# Fitting an antibody to a molybdopterin synthase sulfur carrier subunit

How can an antibody cover exposed hydrophobic side chains while also satisfying the charged and polar groups among them? That is the problem posed by this site on the molybdopterin synthase sulfur carrier subunit from Laurasiatheria, where strands and loops bring leucine, isoleucine and aromatic residues together with glutamate, arginine and glutamine.

Target sequence: MVPRCQVEVLYFAKSAEITGIRSETISVPQEIKALQLWNEIETRHPRLADVRNQVIFAVRQEYVELGDQLLLLQSGDEIAIIPPISGG

Starting antibody Fv: VH: QVQLVQSGAEVKETGESLNISCKVSGNSSTNYWISWVRQMPGNGLEWMGRIYLGDSDTNYRPSFQGHVTISADKSTSTAYLQWRSLKASDTAMYYCARGEGGDSDGYGGYDPLVIWGQGTMVTVSS VL: EIVMTQSPLTLPVTPGAPASISCRSSQSFKSKILALFHDWYLQKPGQSPQLLIYLKKIRFSGVPDRFSGSGSGTDFTLKISRVEAEDVGVYYCMQEDEYSDFGQGTRLEIK

Modelled complex:
């Protein structure tokens, strides 16, 4: 079993409307693929699937593509879910 | 399409009051922040403060607090920048700008300035 | 109060050449997430400013892909891969901590 850590998930714009909150702390494996981390978050808030293909996913203020990229997380790390801004 | 239309250029004397306006026209709601930005002649941009049109919640950069008043009238979707007593150093171009942070009121206060007014030139002579 | 410092202040560029503009915060941000809240604006001669890059590196609608933003910690960079005549103007970075802070501007000129 991979050790777990406590990370802060930050929801912006449409994702905050979908979840009804601006942030939450979740427990996740310290070693996790980017897509698996998204799936953990989406499981908690199923309607986030509506914006999955549009959002910017950031880990420790670096943009991460949702896929097989392996992430090494620590307690206190921030995960940001950022939908794009409309031009008009 | 959404536009920010500012009031016309002003030529004033030191000690006079002034109120300039920024009207949001087109297909818009009041769930947005309007920022005011000063540009003194030959100088760069200075963020002065912002107001939320929906409830008039106002944030000032500390260096501008007490020097100007930012207000809004949500019934007309208009923000205002007001001086009680103008100084020669108030001579500048003043822009209003609005963010467009999706369906919520922004990214935890972050609000990039996507729509800009045409500017209001204020000239204050002594 | 955070001060955003740009360099260079004036940037003469041969058409077709790359350009790079740096923006640096005077101090660390209160929250790590604020490092994403970094924007770039262009003010062309005689015009109102316009948004180019938001959230550190996302191009605003209609901005050509020759513009790119990047950054780490308190250091941010705007790059133009091939400068065109229409790119002339003053470039401002902007950072939000508790207040929005513009850099002092970088004047891009064609030489």
């Amino acid at each position: 079993m991979v050790p777990r850590c406590q990370v802060e998930v930050l929801y912006f714009a449409k994702s905050a409307e979908i979840t009804g909150i601006r942030s939450e702390t979740i427990s996740v494996p310290q070693e996790i693929k980017a897509l698996q981390l998204w799936n953990e978050i989406e499981t908690r808030h199923p309607r986030l699937a509506d914006v999955r293909n549009q959002v910017i996913f950031a880990v420790r203020q670096e943009y991460v593509e949702l896929g097989d990229q392996l992430l090494l997380l620590q307690s206190g790390d921030e995960i940001a879910i950022i939908p794009p801004i409309s031009g008009g | 399409q959404v536009q920010l239309v500012q009031s016309g250029a002003e030529v004033k004397e030191t000690g006079e009051s002034l109120n300039i306006s920024c009207k949001v026209s087109g297909n818009s709601s009041t769930n947005y922040w309007i920022s005011w930005v000063r540009q003194m002649p030959g100088n760069g941009l200075e963020w002065m403060g912002r107001i939320y049109l929906g409830d008039s919640d106002t944030n000032y950069r500390p260096s501008f607090q007490g020097h100007v008043t930012i207000s809004a009238d949500k019934s007309t979707s208009t923000a205002y920048l007001q001086w009680r007593s103008l100084k020669a150093s108030d001579t500048a171009m003043y822009y209003c700008a609005r963010g467009e942070g999706g369906d919520s009121d922004g990214y935890g206060g972050y609000d990039p300035l996507v729509i800009w007014g045409q500017g209001t030139m204020v000239t204050v002579s002594s | 109060e955070i001060v955003m410092t740009q360099s260079p202040l004036t940037l003469p560029v041969t058409p077709g050449a790359p350009a790079s503009i740096s923006c640096r915060s005077s101090q660390s941000f209160k929250s790590k997430i604020l490092a994403l809240f970094h924007d770039w604006y262009l003010q062309k001669p005689g015009q109102s400013p316009q948004l180019l890059i938001y959230l550190k590196k996302i191009r605003f609608s209609g901005v050509p892909d020759r513009f790119s933003g990047s950054g780490s910690g308190t250091d941010f960079t705007l790059k133009i891969s091939r400068v065109e005549a229409e790119d002339v103007g003053v470039y401002y970075c902007m950072q939000e901590d508790e207040y929005s802070d513009f850099g002092q501007g970088t004047r891009l000129e064609i030489k």

All structures and binding outcomes here are computed, not measured. Numbering runs sequentially along each chain, and each round is compared with the working design, the best so far.

Initially, the light chain's CDR-L1 and CDR-L2 loops cover target L10, F12, I56, Q61, Y63 and I82. The heavy chain's CDR-H3 meets target F12, R22, I85 and S86.

## Round 1: heavy-chain G101L and light-chain L55F

Together, G101L and L55F are predicted to be harmless, with no clear gain. Heavy-chain L101 rests against target A13 and I85, where glycine only grazed A13. Light-chain F55 keeps leucine's contact with target I82 and its backbone hydrogen bond to Y63, and adds F12. Contacts lost elsewhere, with target S86 and Q61, may offset these additions. Neither replacement is kept.

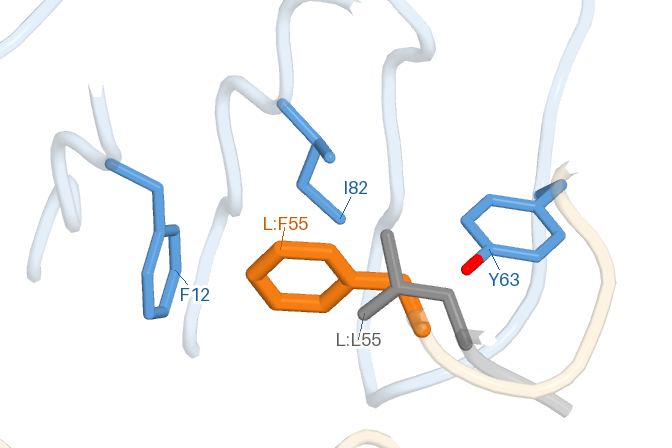
Light-chain L55F beside target F12, Y63 and I82, with the old side chain gray, the new one orange and target residues blue. These views use one predicted model apiece and draw its polar contacts as dashes; the text follows the consensus of the predictions, so the two can differ.

## Round 2: light-chain S31N/K32Q

S31N/K32Q leaves predicted affinity about the same. In CDR-L1, light-chain N31 only brushes target E78, as serine did. Light-chain Q32 trades lysine's contact with target Q61 for R60 and E78, hydrogen bonding to the latter. The rearrangement brings no evident benefit and is set aside.

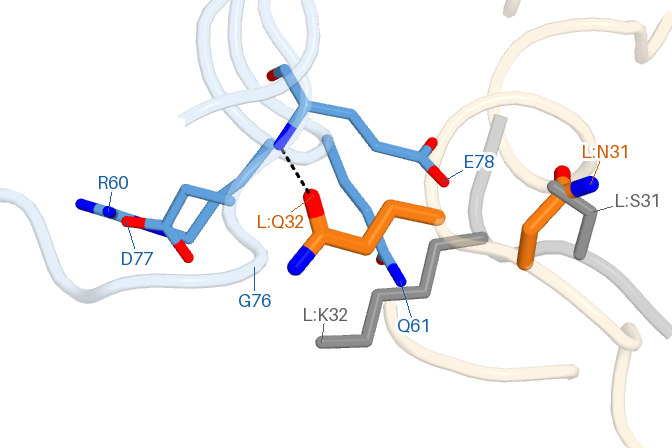
Light-chain S31N/K32Q near target R60, Q61, G76, D77 and E78.

## Round 3: heavy-chain S104E and light-chain A35T

S104E and A35T are predicted to be tolerated, without improvement. Heavy-chain position 104 has no lasting target contact before or after, and light-chain T35 gains only a glancing one with target Q61. Although heavy-chain G106 acquires a backbone hydrogen bond to target A13, the working design stands.

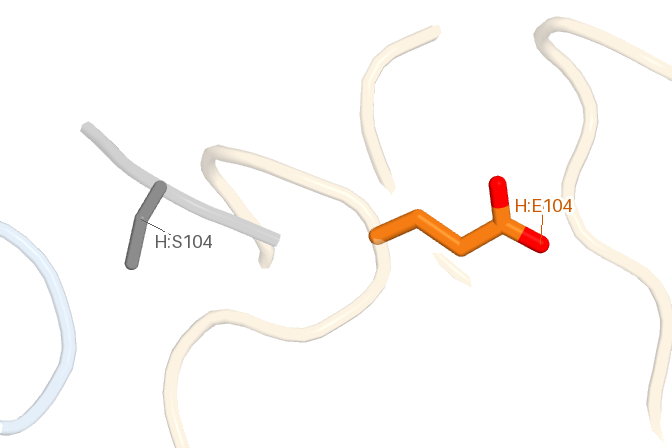
Heavy-chain S104E, with the old binder laid onto the new pose and no target residue close enough to draw.

## Round 4: heavy-chain P112L and light-chain I58F

With P112L and I58F, the antibody is a better predicted binder. Heavy-chain L112 lies against target I85, as proline did. Light-chain F58, in CDR-L2, retains isoleucine's contact with target I56 and extends to Y63. A broad ring plausibly suits this aliphatic and aromatic patch, but the credit cannot be divided between the replacements. Both enter the working design.

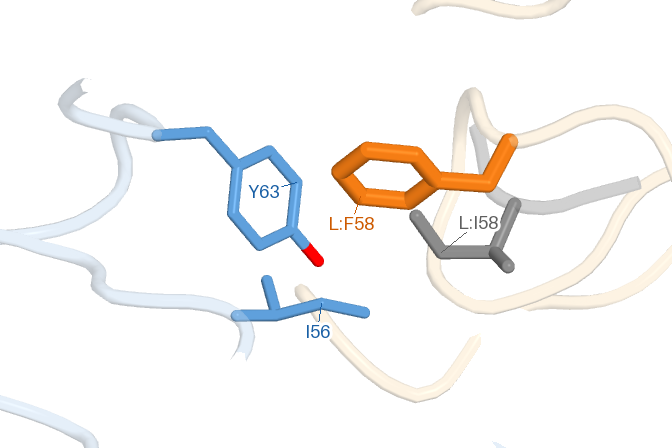
Light-chain I58F beside target I56 and Y63.

## Round 5: heavy-chain G102S and light-chain S31Y

The combination of G102S and S31Y is predicted to be helpful. Heavy-chain position 102 remains marginal to target A13. Light-chain S31 had been hydrogen bonding to target E78, whereas tyrosine lies across E8, L10 and E78. Its ring can cover both leucine and the nonpolar stems of the glutamates. Neighboring light-chain I33 and L34 also gain contacts. Both replacements are carried forward.

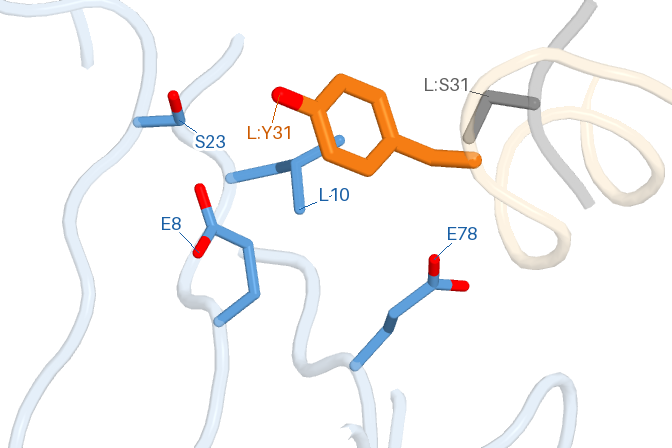
Light-chain S31Y beside target E8, L10, S23 and E78.

## Round 6: light-chain L36D

L36D is predicted to be severely damaging. Light-chain L36, in CDR-L1, sits against target Q61 and Y63; with aspartate there, no reliable complex is modelled. Burying a carboxylate in place of leucine would cost hydration and nonpolar contact, a likely explanation. Leucine stays.

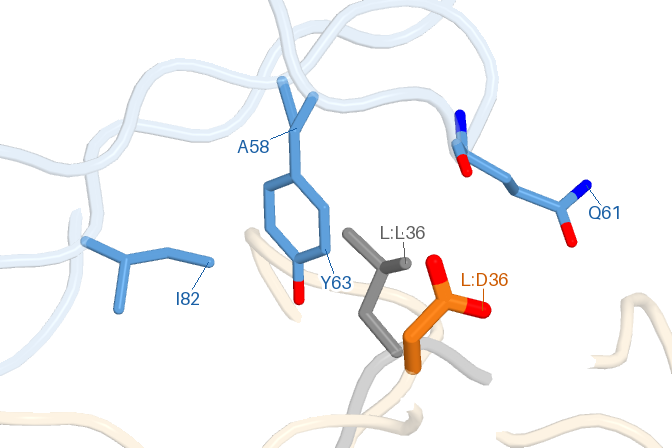
Light-chain L36D laid onto the earlier design's pose, near target A58, Q61, Y63 and I82.

## Round 7: heavy-chain Y32F and light-chain F58G

Predicted affinity is far lower with Y32F and F58G. Heavy-chain position 32, in CDR-H1, loses only a faint contact with target S86. Light-chain G58 gives up the ring's hold on target I56 and Y63, and the pose shifts. Losing that ring is the likelier cause, though it is not tested alone. The pair is discarded.

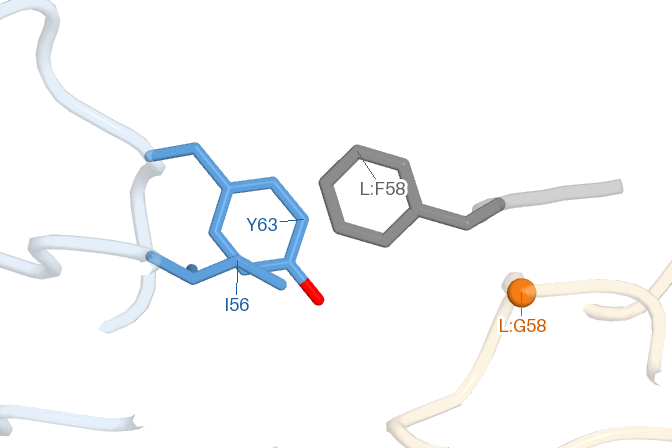
Light-chain F58G beside target I56 and Y63.

## Round 8: heavy-chain D105N and light-chain L36F

D105N with L36F gives a much poorer predicted binder. Heavy-chain N105 removes a negative charge that lay near target E17, while light-chain F36 puts a ring where leucine met target Q61 and Y63. The resulting pose is too uncertain to interpret. Alongside round 6, this suggests that light-chain position 36 is sensitive to shape as well as charge, although D105N may contribute. Neither is retained.

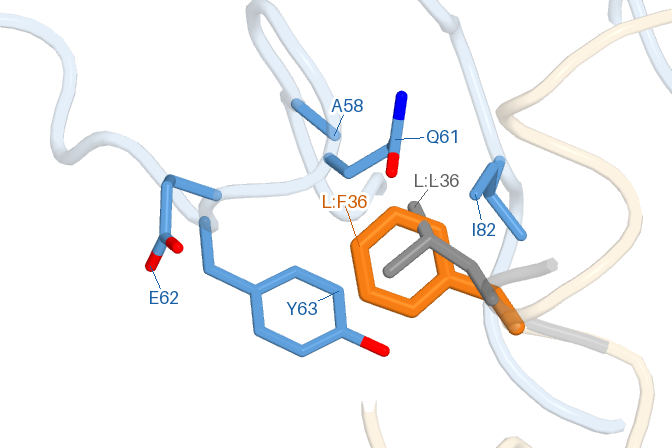
Light-chain L36F near target A58, Q61, E62, Y63 and I82.

## Round 9: heavy-chain E100D and light-chain F58L

E100D and F58L are jointly predicted to be harmful. Heavy-chain D100 preserves glutamate's hydrogen bond to target S86, adds one to its backbone and contacts I85. Light-chain L58, however, loses target Y63 and scarcely reaches I56. The smaller side chain probably costs more than the aspartate supplies, and the working design is unchanged.

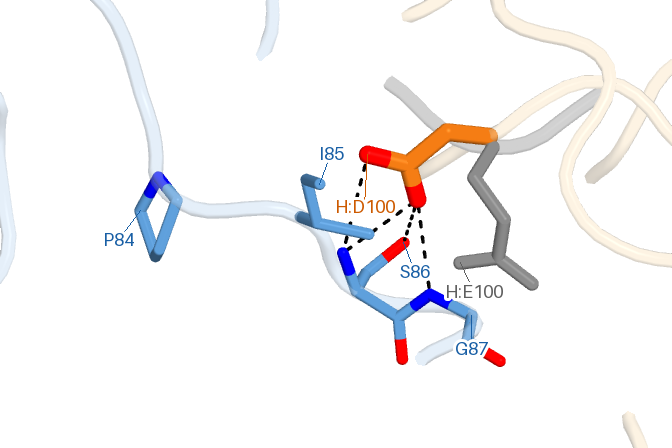
Heavy-chain E100D near target P84, I85, S86 and G87.

## Round 10: light-chain I33H/L55M/K56Y

I33H/L55M/K56Y is predicted to be strongly damaging. Light-chain I33 had nestled among target L10, A58, Q61, E78, I79 and A80. Light-chain L55 met target Y63 and I82, while light-chain K56 only skimmed target Q61. Polar histidine may fit isoleucine's niche badly, but without a dependable pose the cause remains open. All are dropped.

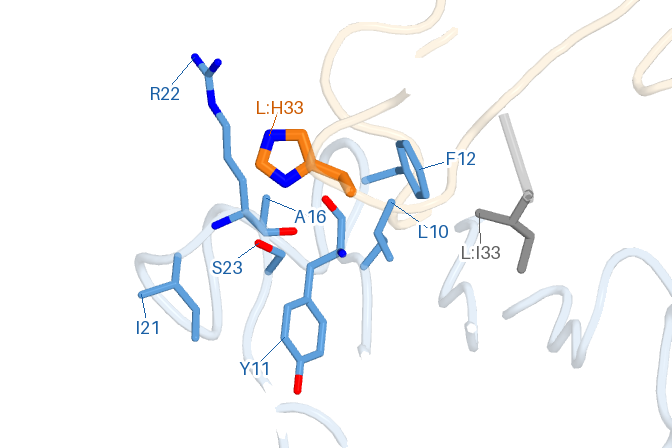
Light-chain I33H laid onto the earlier design's pose, with target L10, Y11, F12, A16, I21, R22 and S23.

## Round 11: light-chain K32H/L55V

Predicted affinity is lower for K32H/L55V. Light-chain H32 keeps lysine's backbone hydrogen bond to target E78 and adds one to Q61. Light-chain V55 still bonds to target Y63 and now leans on it, but loses I82. Valine may be too short for that hydrophobic surface. The pair is not adopted.

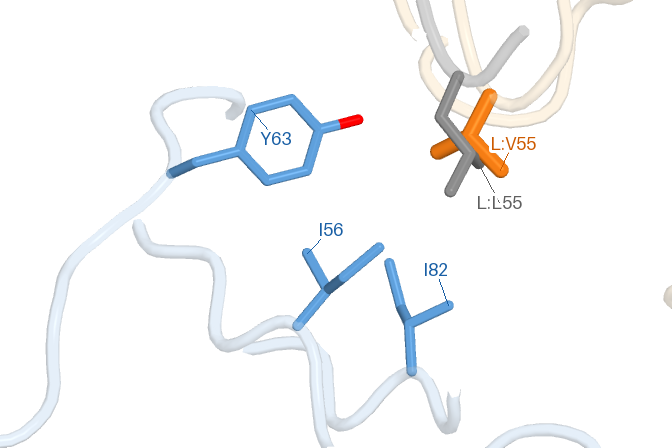
Light-chain L55V beside target I56, Y63 and I82.

## Round 12: light-chain L55W

L55W alone makes a far better predicted binder. Light-chain W55 preserves the backbone hydrogen bond to target Y63 and the contact with I82, and now reaches I56 and I85. The large indole appears to bridge these isoleucines as leucine, valine and phenylalanine did not. Light-chain Y31 also gains a hydrogen bond to target S23. Tryptophan joins the working design.

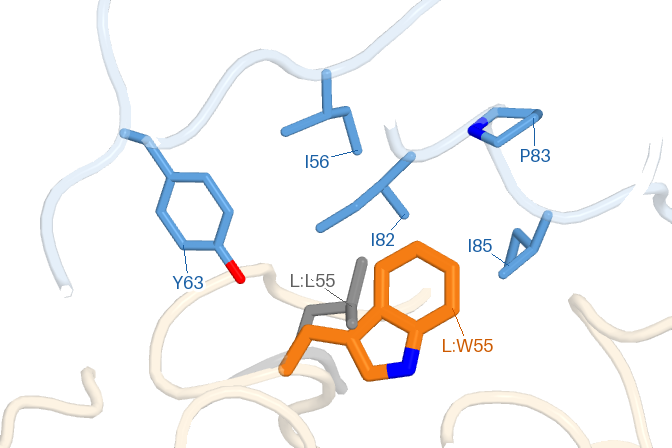
Light-chain L55W among target I56, Y63, I82, P83 and I85.

## Round 13: heavy-chain Y32D/S102D and light-chain F58L

Y32D/S102D with F58L is predicted to be very harmful. Heavy-chain D32 loses tyrosine's slight contact with target S86, and heavy-chain D102 presses a charge against target A13, which serine hardly met. Light-chain L58 keeps target Y63 but loses I56. Leucine again fails to span that patch, though the added charges may also matter. None is kept.

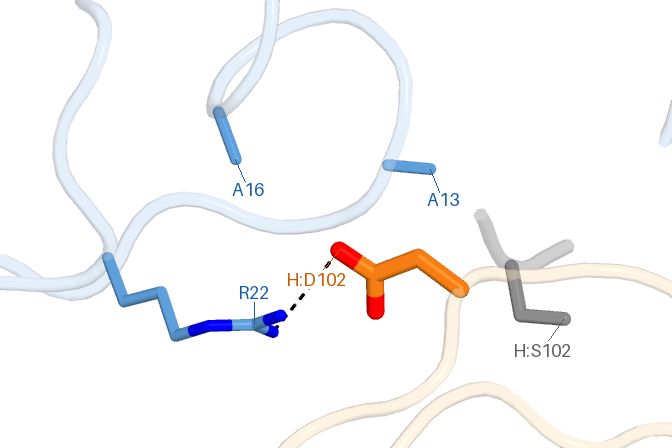
Heavy-chain S102D near target A13, A16 and R22.

## Round 14: heavy-chain Y107R and light-chain F37D

Y107R and F37D together lower predicted affinity sharply. Heavy-chain Y107 had rested against target F12 and R22, and light-chain F37 against target F12 and I82. Exchanging both rings for charged groups leaves no trustworthy pose. Stripping the nonpolar cover from target F12 is a plausible cause, but this round cannot apportion it. Both are rejected.

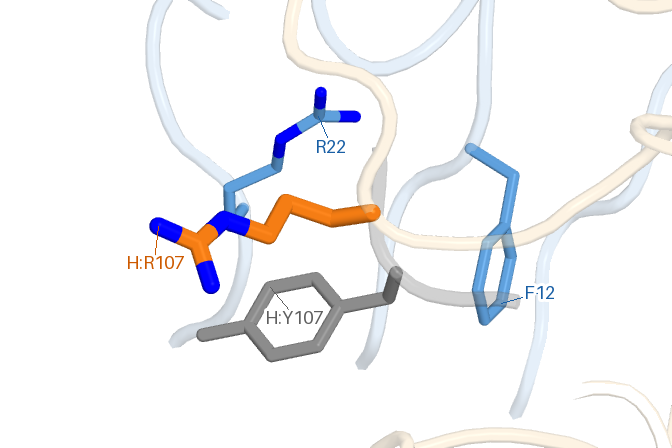
Heavy-chain Y107R laid onto the earlier design's pose, beside target F12 and R22.

## Round 15: light-chain Y31S

The reversion Y31S is predicted to be highly damaging. Serine loses tyrosine's contacts with target E8, L10 and E78 and its hydrogen bond to S23. Light-chain K32 also loses its backbone hydrogen bonds to target Q61 and E78, suggesting that the ring helps seat the loop. This isolates the tyrosine's value in the working design, where it remains.

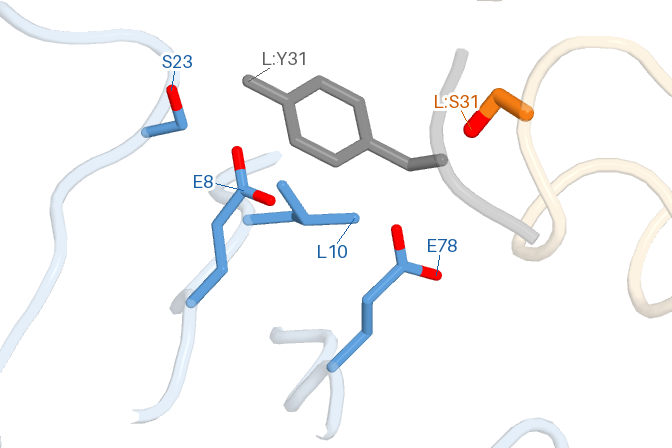
Light-chain Y31S beside target E8, L10, S23 and E78.

## Round 16: heavy-chain E100D/Y107R/V114I

E100D/Y107R/V114I is predicted to be advantageous. Heavy-chain R107 maintains tyrosine's contacts with target F12 and R22 and adds hydrogen bonds to the backbones of Y11 and R22. Its charge lies near that of target R22, but heavy-chain D105 forms a salt bridge to that residue, perhaps compensating. Heavy-chain D100, like glutamate, meets target I85 and bonds to the S86 backbone, while heavy-chain position 114 stays out of steady contact.

All three are kept, with no individual credit. Their success in the prediction points to light-chain F58L and F37D as the likelier liabilities in rounds 9 and 14.

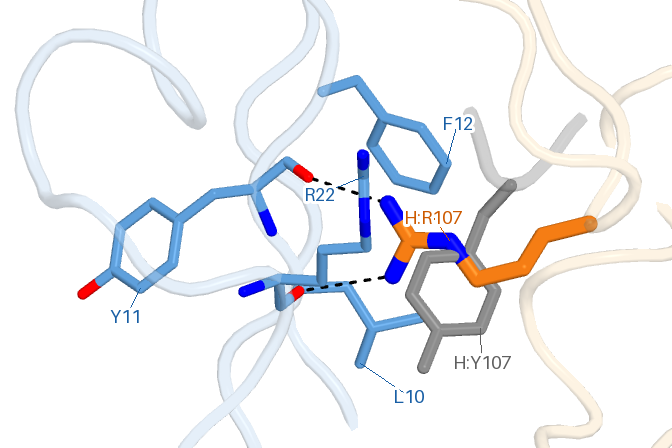
Heavy-chain Y107R beside target L10, Y11, F12 and R22.

## What this target wants from a binder

Round 16 yields the best design, a far better predicted binder than the start, with a confidently modelled interface. It carries heavy-chain E100D/G102S/Y107R/P112L/V114I and light-chain S31Y/L55W/I58F.

Final sequence: VH: QVQLVQSGAEVKETGESLNISCKVSGNSSTNYWISWVRQMPGNGLEWMGRIYLGDSDTNYRPSFQGHVTISADKSTSTAYLQWRSLKASDTAMYYCARGDGSDSDGRGGYDLLIIWGQGTMVTVSS VL: EIVMTQSPLTLPVTPGAPASISCRSSQSFKYKILALFHDWYLQKPGQSPQLLIYWKKFRFSGVPDRFSGSGSGTDFTLKISRVEAEDVGVYYCMQEDEYSDFGQGTRLEIK

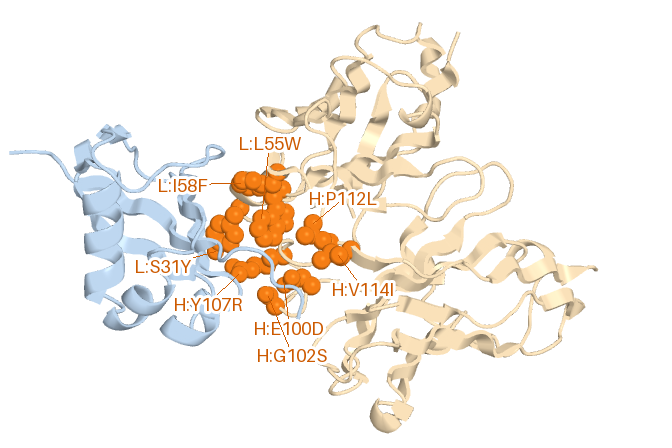
The final complex, with the target pale blue, the binder pale orange and side chains that differ from the start as orange spheres.

The predictions favor large aromatic side chains on the light chain. The clearest evidence supports tryptophan at 55, spanning target I56, I82 and I85, and tyrosine at 31, covering target E8, L10 and E78. Phenylalanine at 58, over target I56 and Y63, is supported by combined replacements. Light-chain I33, L36 and F37 appear best left as they are, supplying nonpolar contact beside the backbone hydrogen bonds to target Q61, Y63 and E78.

On the heavy chain, the favored arrangement is more polar: D100 at target S86, R107 bonding to target backbone, and D103 and D105 pairing with target R22. Heavy-chain Y110 and L112 add cover over target F12, P83 and I85.

The predictions argue against shrinking light-chain positions 31, 55 or 58, putting charge at 36 or probably 37, and possibly adding bulk at 36 or polarity at 33. Extra contacts alone do not ensure higher predicted affinity; the clearest gains come from rings that span several neighboring target side chains.